# Side-chain swaps in a minibinder for a Ruegeria surface antigen protein

The binder covers a surface formed by two helices, the loop between them and neighboring strands of a surface antigen domain-containing protein from Ruegeria. All structures and outcomes here come from computation, not from experiment.

Target sequence: MRLVVAFLLAVGLFGASAEAKPLSRIIAELGLEPEDFQLMGAASRQLIVDGKPVVGRESGWENATTDSQGTVRVDAVQGDCAVLHHVIRPKGAQDPRVIGTRLCKGADGAWTLTP

Starting binder, 94 residues: QYYFIFFDFDNEKDFLKFIKVLLKEMKQEFENDPEYTDEDLKKGMKIVAKFLKLFLKKHPDSKKVKEIYKIFVKAGYDLDALEKVIKKIEKALQ

This is the structural model for those sequences.
């Protein structure tokens, strides 16, 4: 049974016939403007207290110009990485979108996106 | 499945690495996915141009990002412009 290798490498748990979407496609499909993504990033940074992500800490953002909003929460800390949970309503969308992100602390102390 | 997003960059080098990742993914999809259309490429490149413009608002003295932005605005949103920008970013990161 080869499920385990594909399961671990591609996606973790899914999935399926769907291949993983590249970051560029996710950004294009999320329905946010770049300013919204910048606010989302700033809200994510507020979850880092004294250089450490705080599990369960939550921050919100909103952009009246785009009518977009969201929240982000630290779901877990894995070494120098934080697993973040986002709930997003782009442009007043009726149904929210849920995505996960991973931020990791590099050797220079800066927090960056990590695959 | 987890995706990571970090869009508030404090320095030019990290920003350009992020932009390069996006552009290379778009090039690969355009060249290899028959369902990825010219309109998909244009849409993605316009989003990247908006990221460049926003970075320049915060960092108006970034000559490298300004030059890259000019390529998008002047050359349009096609594969030729995409390849020119990727080359400029790679040179800037050396």
């Amino acid at each position: 049974m080869r499920l385990v290798v594909a399961f671990l490498l591609a996606v973790g748990l899914f999935g399926a016939s769907a291949e993983a979407k590249p970051l560029s496609r996710i950004i294009a499909e999320l329905g946010l403007e770049p300013e919204d993504f910048q606010l989302m990033g700033a809200a994510s940074r507020q979850l880092i207290v004294d250089g450490k992500p705080v599990v369960g800490r939550e921050s919100g953002w909103e952009n009246a110009t785009t009518d977009s909003q969201g929240t982000v929460r630290v779901d877990a800390v894995q070494g120098d990485c934080a697993v973040l949970h986002h709930v997003i309503r782009p442009k007043g969308a009726q149904d929210p979108r849920v995505i996960g992100t991973r931020l990791c602390k590099g050797a220079d102390g800066a927090w960056t996106l990590t695959p | 499945q987890y995706y990571f997003i970090f869009f508030d960059f404090d320095n030019e080098k990290d920003f350009l690495k992020f932009i390069k990742v996006l552009l290379k993914e778009m090039k690969q999809e355009f060249e290899n996915d028959p369902e990825y259309t010219d309109e998909d490429l244009k849409k993605g490149m316009k989003i990247v141009a908006k990221f460049l413009k926003l970075f320049l608002k915060k960092h108006p003295d970034s000559k490298k990002v300004k030059e890259i932005y000019k390529i998008f605005v002047k050359a349009g949103y096609d594969l030729d412009a995409l390849e020119k920008v990727i080359k400029k970013i790679e040179k800037a990161l050396q």

Each variant is built on the working design, the best so far, and replaces it only if predicted to bind better. Target residues are labeled as such; all others belong to the binder.

## F7M, F51Y and K58L

Loop residue F7 lies against target I27, F37 and Q38. In helix 2, F51 touches target P34 and F37, while K58 grazes target Q38. For these swaps, the model expects binding to fall.

The binder shifts. Y51 keeps the old partners and L58 remains marginal, but M7 only brushes target F37 and R45. Flexible methionine may fill this site less well than a flat ring.

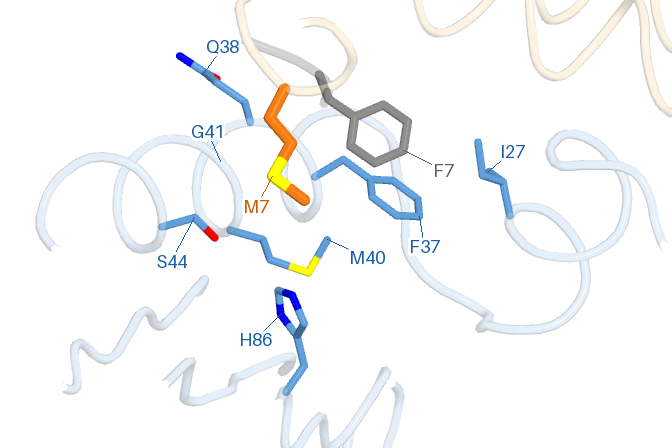
F7M near target I27, F37 and Q38, with the old side chain gray, the new one orange and target residues blue. Each close-up shows one of several predicted models, with close polar atoms joined by dashes; the text counts only contacts that most of the models share.

## I5L and F51I

I5, in the opening loop, contacts target T101, and F51 rests on target P34 and F37. The pair of swaps is predicted to be strongly unfavorable for binding.

No reliable pose emerges. Both replacements are hydrophobic, which suggests that shape matters as well as nonpolar character.

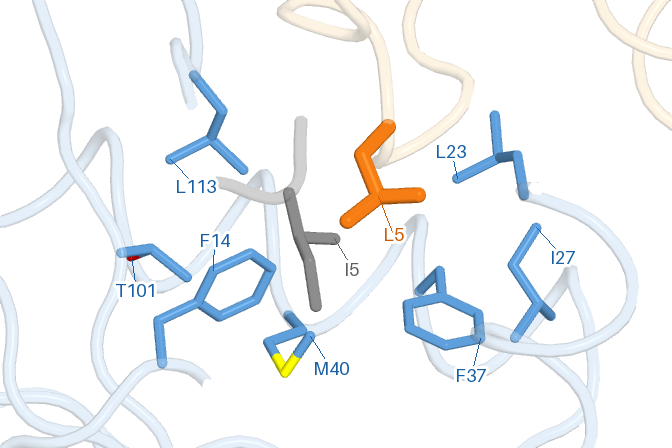
I5L with target T101 and L113.

## I5K, F9M and E25L

I5 touches target T101, while F9 has no regular partner. E25, in helix 1, contacts target P22 and L23 and hydrogen-bonds to target S24 and the backbone of target L23 and S24. Against the working design, the variant is computed to be worse.

In a shifted pose, M9 reaches target Q38, K5 has no lasting contact and L25 retains only target P22. Leucine's side chain cannot hydrogen-bond, a plausible part of the cost.

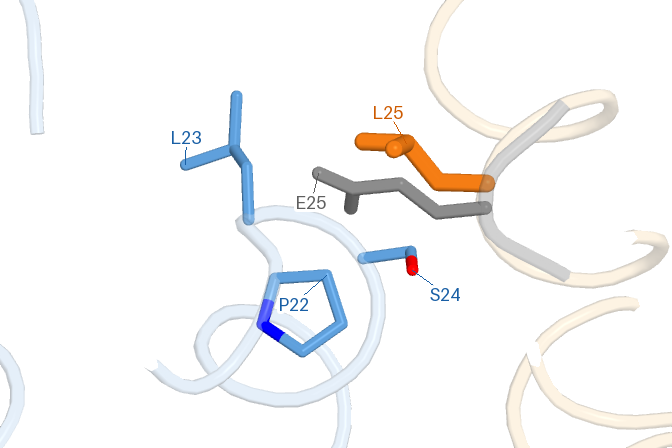
E25L beside target P22, L23 and S24.

## Y2L, D8E and L22R

Y2 has no consistent target contact, D8 forms a salt bridge with target R45, and L22 sits against target L23, S24 and I27. The model expects binding to fall sharply.

The complex cannot be modeled with confidence. Arginine may suit the largely nonpolar site of L22 poorly, but the other swaps could contribute.

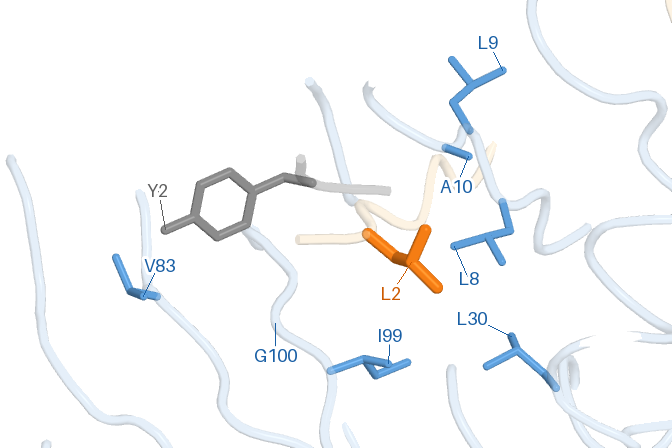
Y2L with target L8, L9, A10 and L30.

## F6M, F18G and D33E

F6 nestles among target R45, L103, W111, T112 and L113. F18 touches target I27, and D33 pairs with target R25. This combination is predicted to be unfavorable for binding.

The pose moves, with M6 meeting target M40, G41 and L113, and neither G18 nor E33 holding a contact. Removing two rings probably sacrifices packing, and glycine may also loosen helix 1.

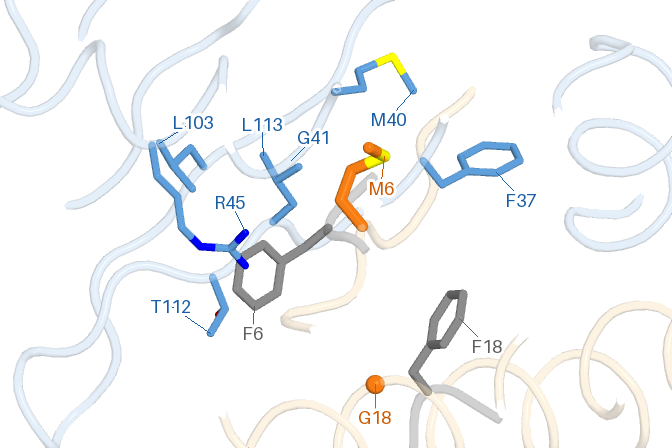
F6M and F18G with target M40, G41, L103 and L113.

## Y2F and I5P

Both positions are in the opening loop, where Y2 lacks a steady partner and I5 contacts target T101. Compared with the working design, this variant is predicted to be better, and both swaps are carried forward.

F2 still makes no regular contact, but P5 meets target W111. As the binder resettles, F6 gains target G41 and S44, F9 gains target Q38, and F7 loses target I27. Proline restricts the backbone and may hold the loop in a useful shape, though its effect cannot be separated from that of Y2F.

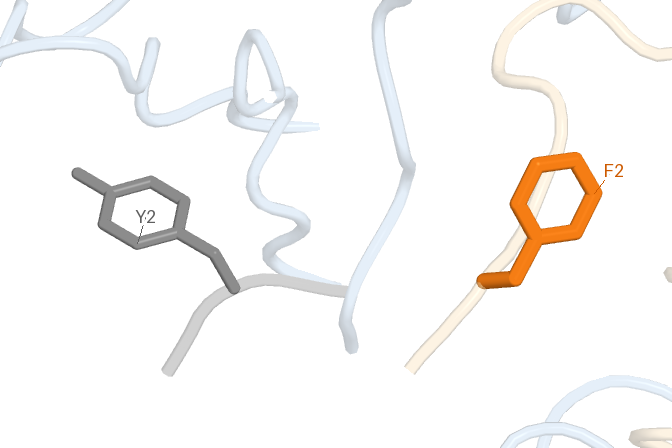
Y2F, with the old binder laid onto the new pose and no target residue close enough to draw.

## F6V, F7Y and I47T

F6 now lies among target G41, S44, R45, I48 and L103, and F7 against target F37, Q38 and L113. I47, in helix 2, touches target A28. For these swaps, the model expects a large drop in binding.

The interface rearranges: V6 keeps only target L103, Y7 moves to target R45 and T112, and T47 meets target I27. Valine is probably too small to span the site that F6 occupies.

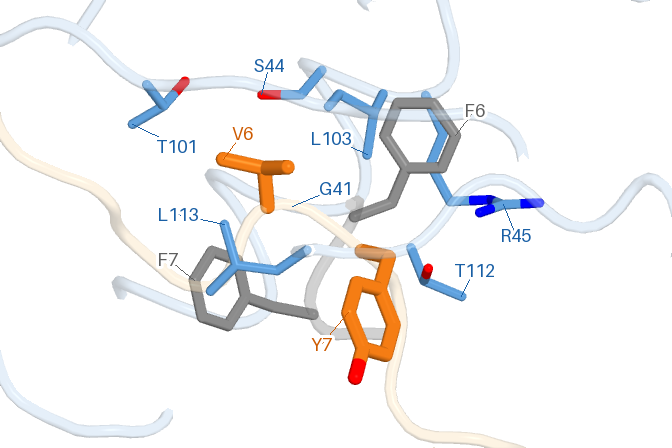
F6V and F7Y near target R45, L103 and T112, with the old binder laid onto the new pose.

## D33K, K43Y and K50L

D33 forms a salt bridge with target R25, and K43 skims target A28. K50 pairs with target E33 and touches target P34. The set is predicted to be very unfavorable for binding.

No dependable pose results. Lost charge pairing is a likely cause, since K33 would repel target R25 and L50 cannot form a salt bridge.

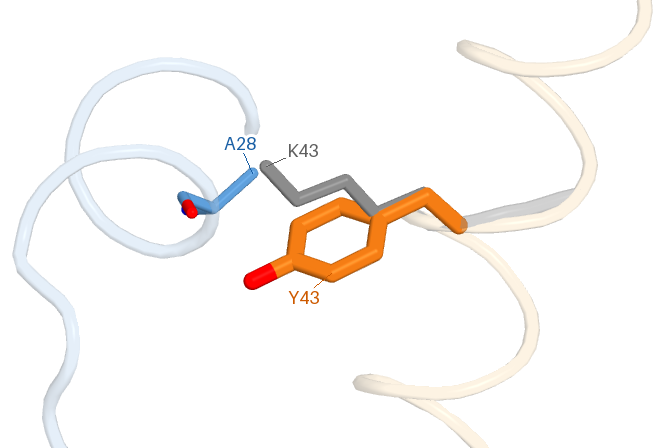
K43Y near target A28, with the variant laid onto the earlier design's pose.

## P5E, F18Y and E25L

P5 rests on target W111, F18 touches target L23 and I27, and E25 hydrogen-bonds to the backbone of target L23 and S24. Relative to the working design, the computed result is far worse.

The model finds no trustworthy placement. The swaps give up proline's rigidity, add a hydroxyl beside nonpolar residues and remove a hydrogen-bond acceptor; any of these could matter.

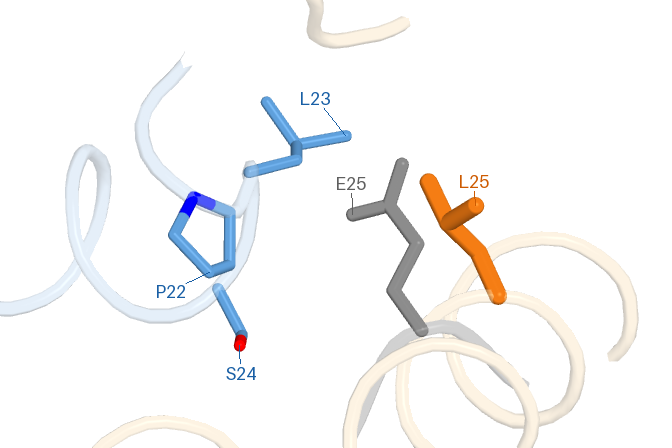
E25L next to target P22, L23 and S24.

## F6L, E25R and E29R

F6 occupies the site by target I48 and L103. E25 bonds to the target backbone, while E29 touches target P22 and forms a salt bridge with target R25. The model expects binding to fall steeply.

The pose is too uncertain to assign contacts. Replacing acids with arginines near target R25 probably turns attraction into repulsion, while leucine offers less surface than F6.

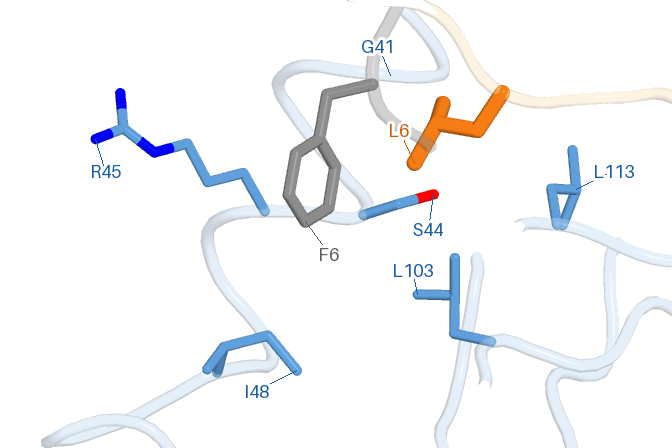
F6L near target R45, I48 and L103, with the variant laid onto the earlier design's pose.

## I47N and F51M

In helix 2, I47 contacts target A28, and F51 covers target I27, P34 and F37. Together, the swaps are predicted to be highly unfavorable for binding.

The binder slides, leaving N47 at the fringe of target E33 and P34, and M51 on target P34 alone. Methionine seems unable to bridge this patch as the ring does.

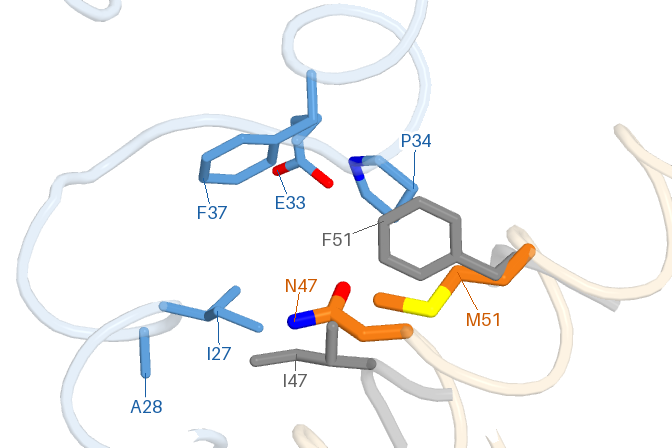
F51M and I47N with target I27, A28, P34 and F37.

## E25D, Y36H and F51E

E25 bonds to the backbone of target L23 and S24, Y36 lightly touches target R25, and F51 lies on target I27, P34 and F37. Set against the working design, the variant is predicted to be much worse.

No convincing pose appears. Glutamate at 51 would put a charge against nonpolar residues, and aspartate at 25 may be too short to reach the target backbone.

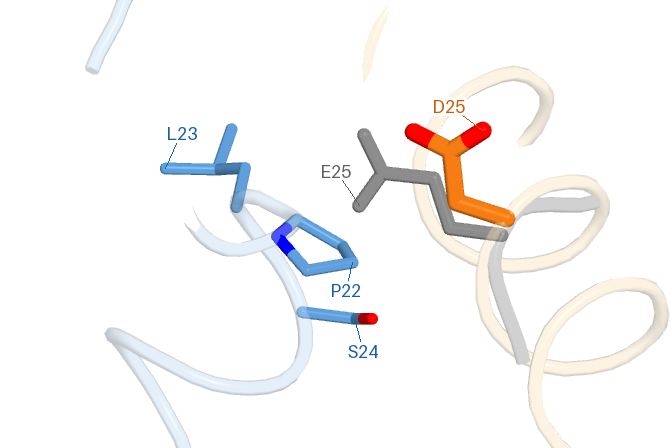
E25D near target P22, L23 and S24, with the variant laid onto the earlier design's pose.

## F7Y, E29D and F51Y

F7 contacts target F37, Q38 and L113, E29 meets target P22 and R25, and F51 spans target I27, P34 and F37. For these conservative swaps, the model expects binding to fall.

Y7 gains a backbone hydrogen bond to target Q38, and D29 keeps the salt bridge with target R25. However, neither tyrosine holds target F37, Y51 also loses target I27, and D29 loses target P22. The polar contacts apparently do not make up for the lost packing.

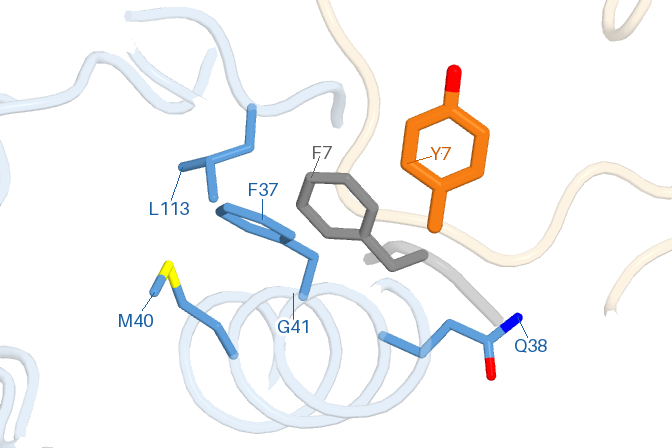
F7Y with target F37, Q38 and L113.

## F4N, G44E and I47Q

F4 only grazes target W111. In helix 2, G44 has no stable contact, and I47 touches target A28. These swaps are predicted to be favorable for binding, and all three join the working design.

N4 has no regular partner, but E44 hydrogen-bonds to target S24 and lies against target R25 and A28. Q47 touches target I27 and hydrogen-bonds to the backbone of target L32. P5 also gains target T112 and L113. The long polar side chains probably help by reaching new partners, a reach that the shorter threonine and asparagine tried at 47 may lack.

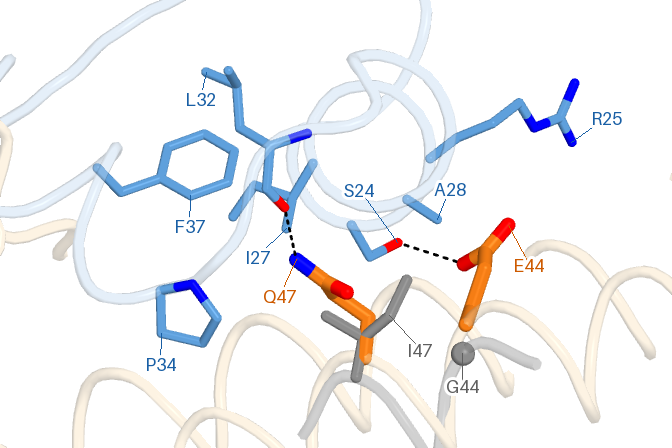
I47Q and G44E with target S24, R25, I27, A28 and L32.

## I19V, L54F and L82Q

I19 in helix 1 and L82 in helix 4 make no steady target contact, while L54 touches target P34. Compared with the working design, the variant is computed to be better, so all three swaps are kept.

V19 and Q82 remain out of contact, whereas F54 covers target P34 and E35. E44 gains a salt bridge with target R25, and E29 a hydrogen bond to target S24. The larger ring may add useful packing, although indirect effects of the other swaps cannot be excluded.

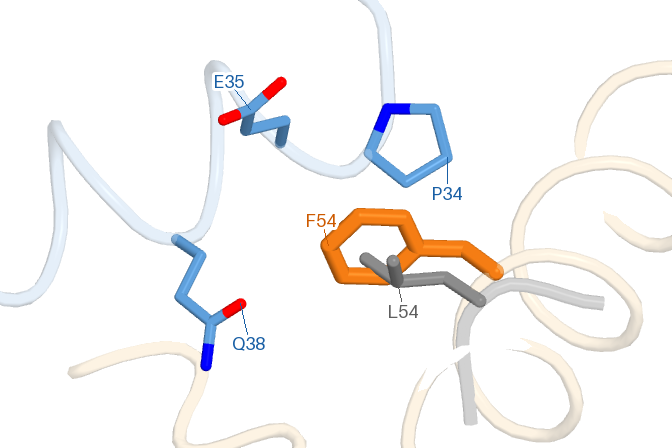
L54F beside target P34, E35 and Q38.

## F6N, L22R and D33E

F6 is surrounded by target G41, S44, R45, I48, L103 and W111. L22 touches target L23 and S24, and D33 pairs with target R25. The model expects binding to fall substantially.

In the altered pose, N6 merely brushes target G41 and R45. R22 hydrogen-bonds to target S24, but E33 hardly reaches target R25. Small, polar asparagine probably leaves the site of F6 underfilled.

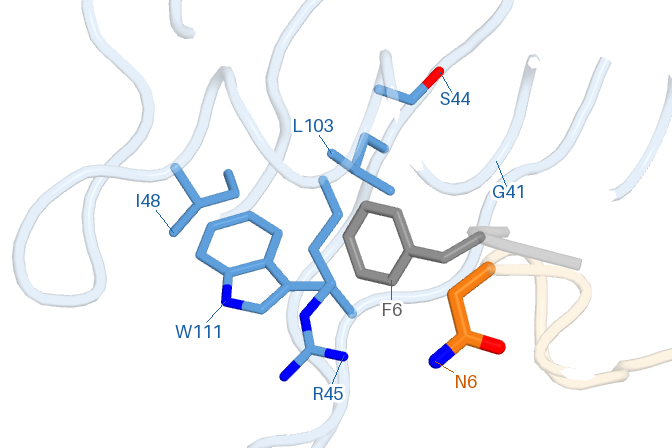
F6N with target G41, R45, I48, L103 and W111.

## What the predictions favor

The best design carries Y2F, F4N, I5P, I19V, G44E, I47Q, L54F and L82Q. It has a confidently modeled interface and is predicted to bind far better than the starting binder.

Final sequence: QFYNPFFDFDNEKDFLKFVKVLLKEMKQEFENDPEYTDEDLKKEMKQVAKFLKFFLKKHPDSKKVKEIYKIFVKAGYDLDAQEKVIKKIEKALQ

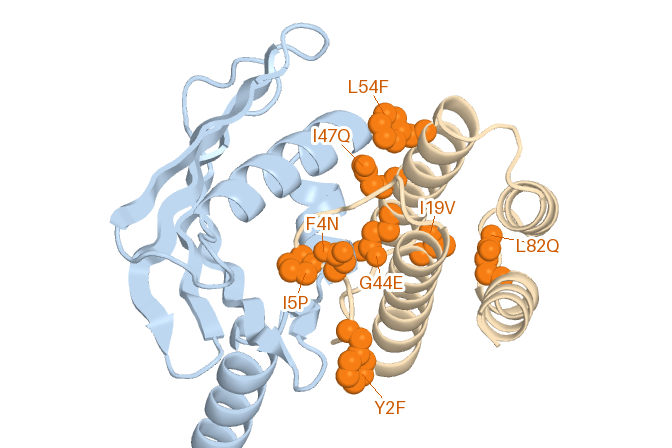
The final complex, with the target pale blue, the binder pale orange and side chains that differ from the start as orange spheres.

Every variant combines swaps, so individual preferences are inferences. For packing, the predictions favor phenylalanine at 6, by target I48, L103 and W111, with proline beside it at 5. They also favor phenylalanines at 7, 18, 51 and 54 over the patch around target I27, P34 and F37, and leucine at 22 against target L23.

The polar positions appear to need both the right chemistry and the right length: glutamate at 25 for the backbone of target L23 and S24, and acidic E29, D33 and E44 around target R25. Q47 reaches the backbone of target L32, and K50 pairs with target E33.

The predictions argue against smaller or more polar replacements for the rings at 6, 7 and 51, positive charge near target R25, and giving up the hydrogen bonds of E25.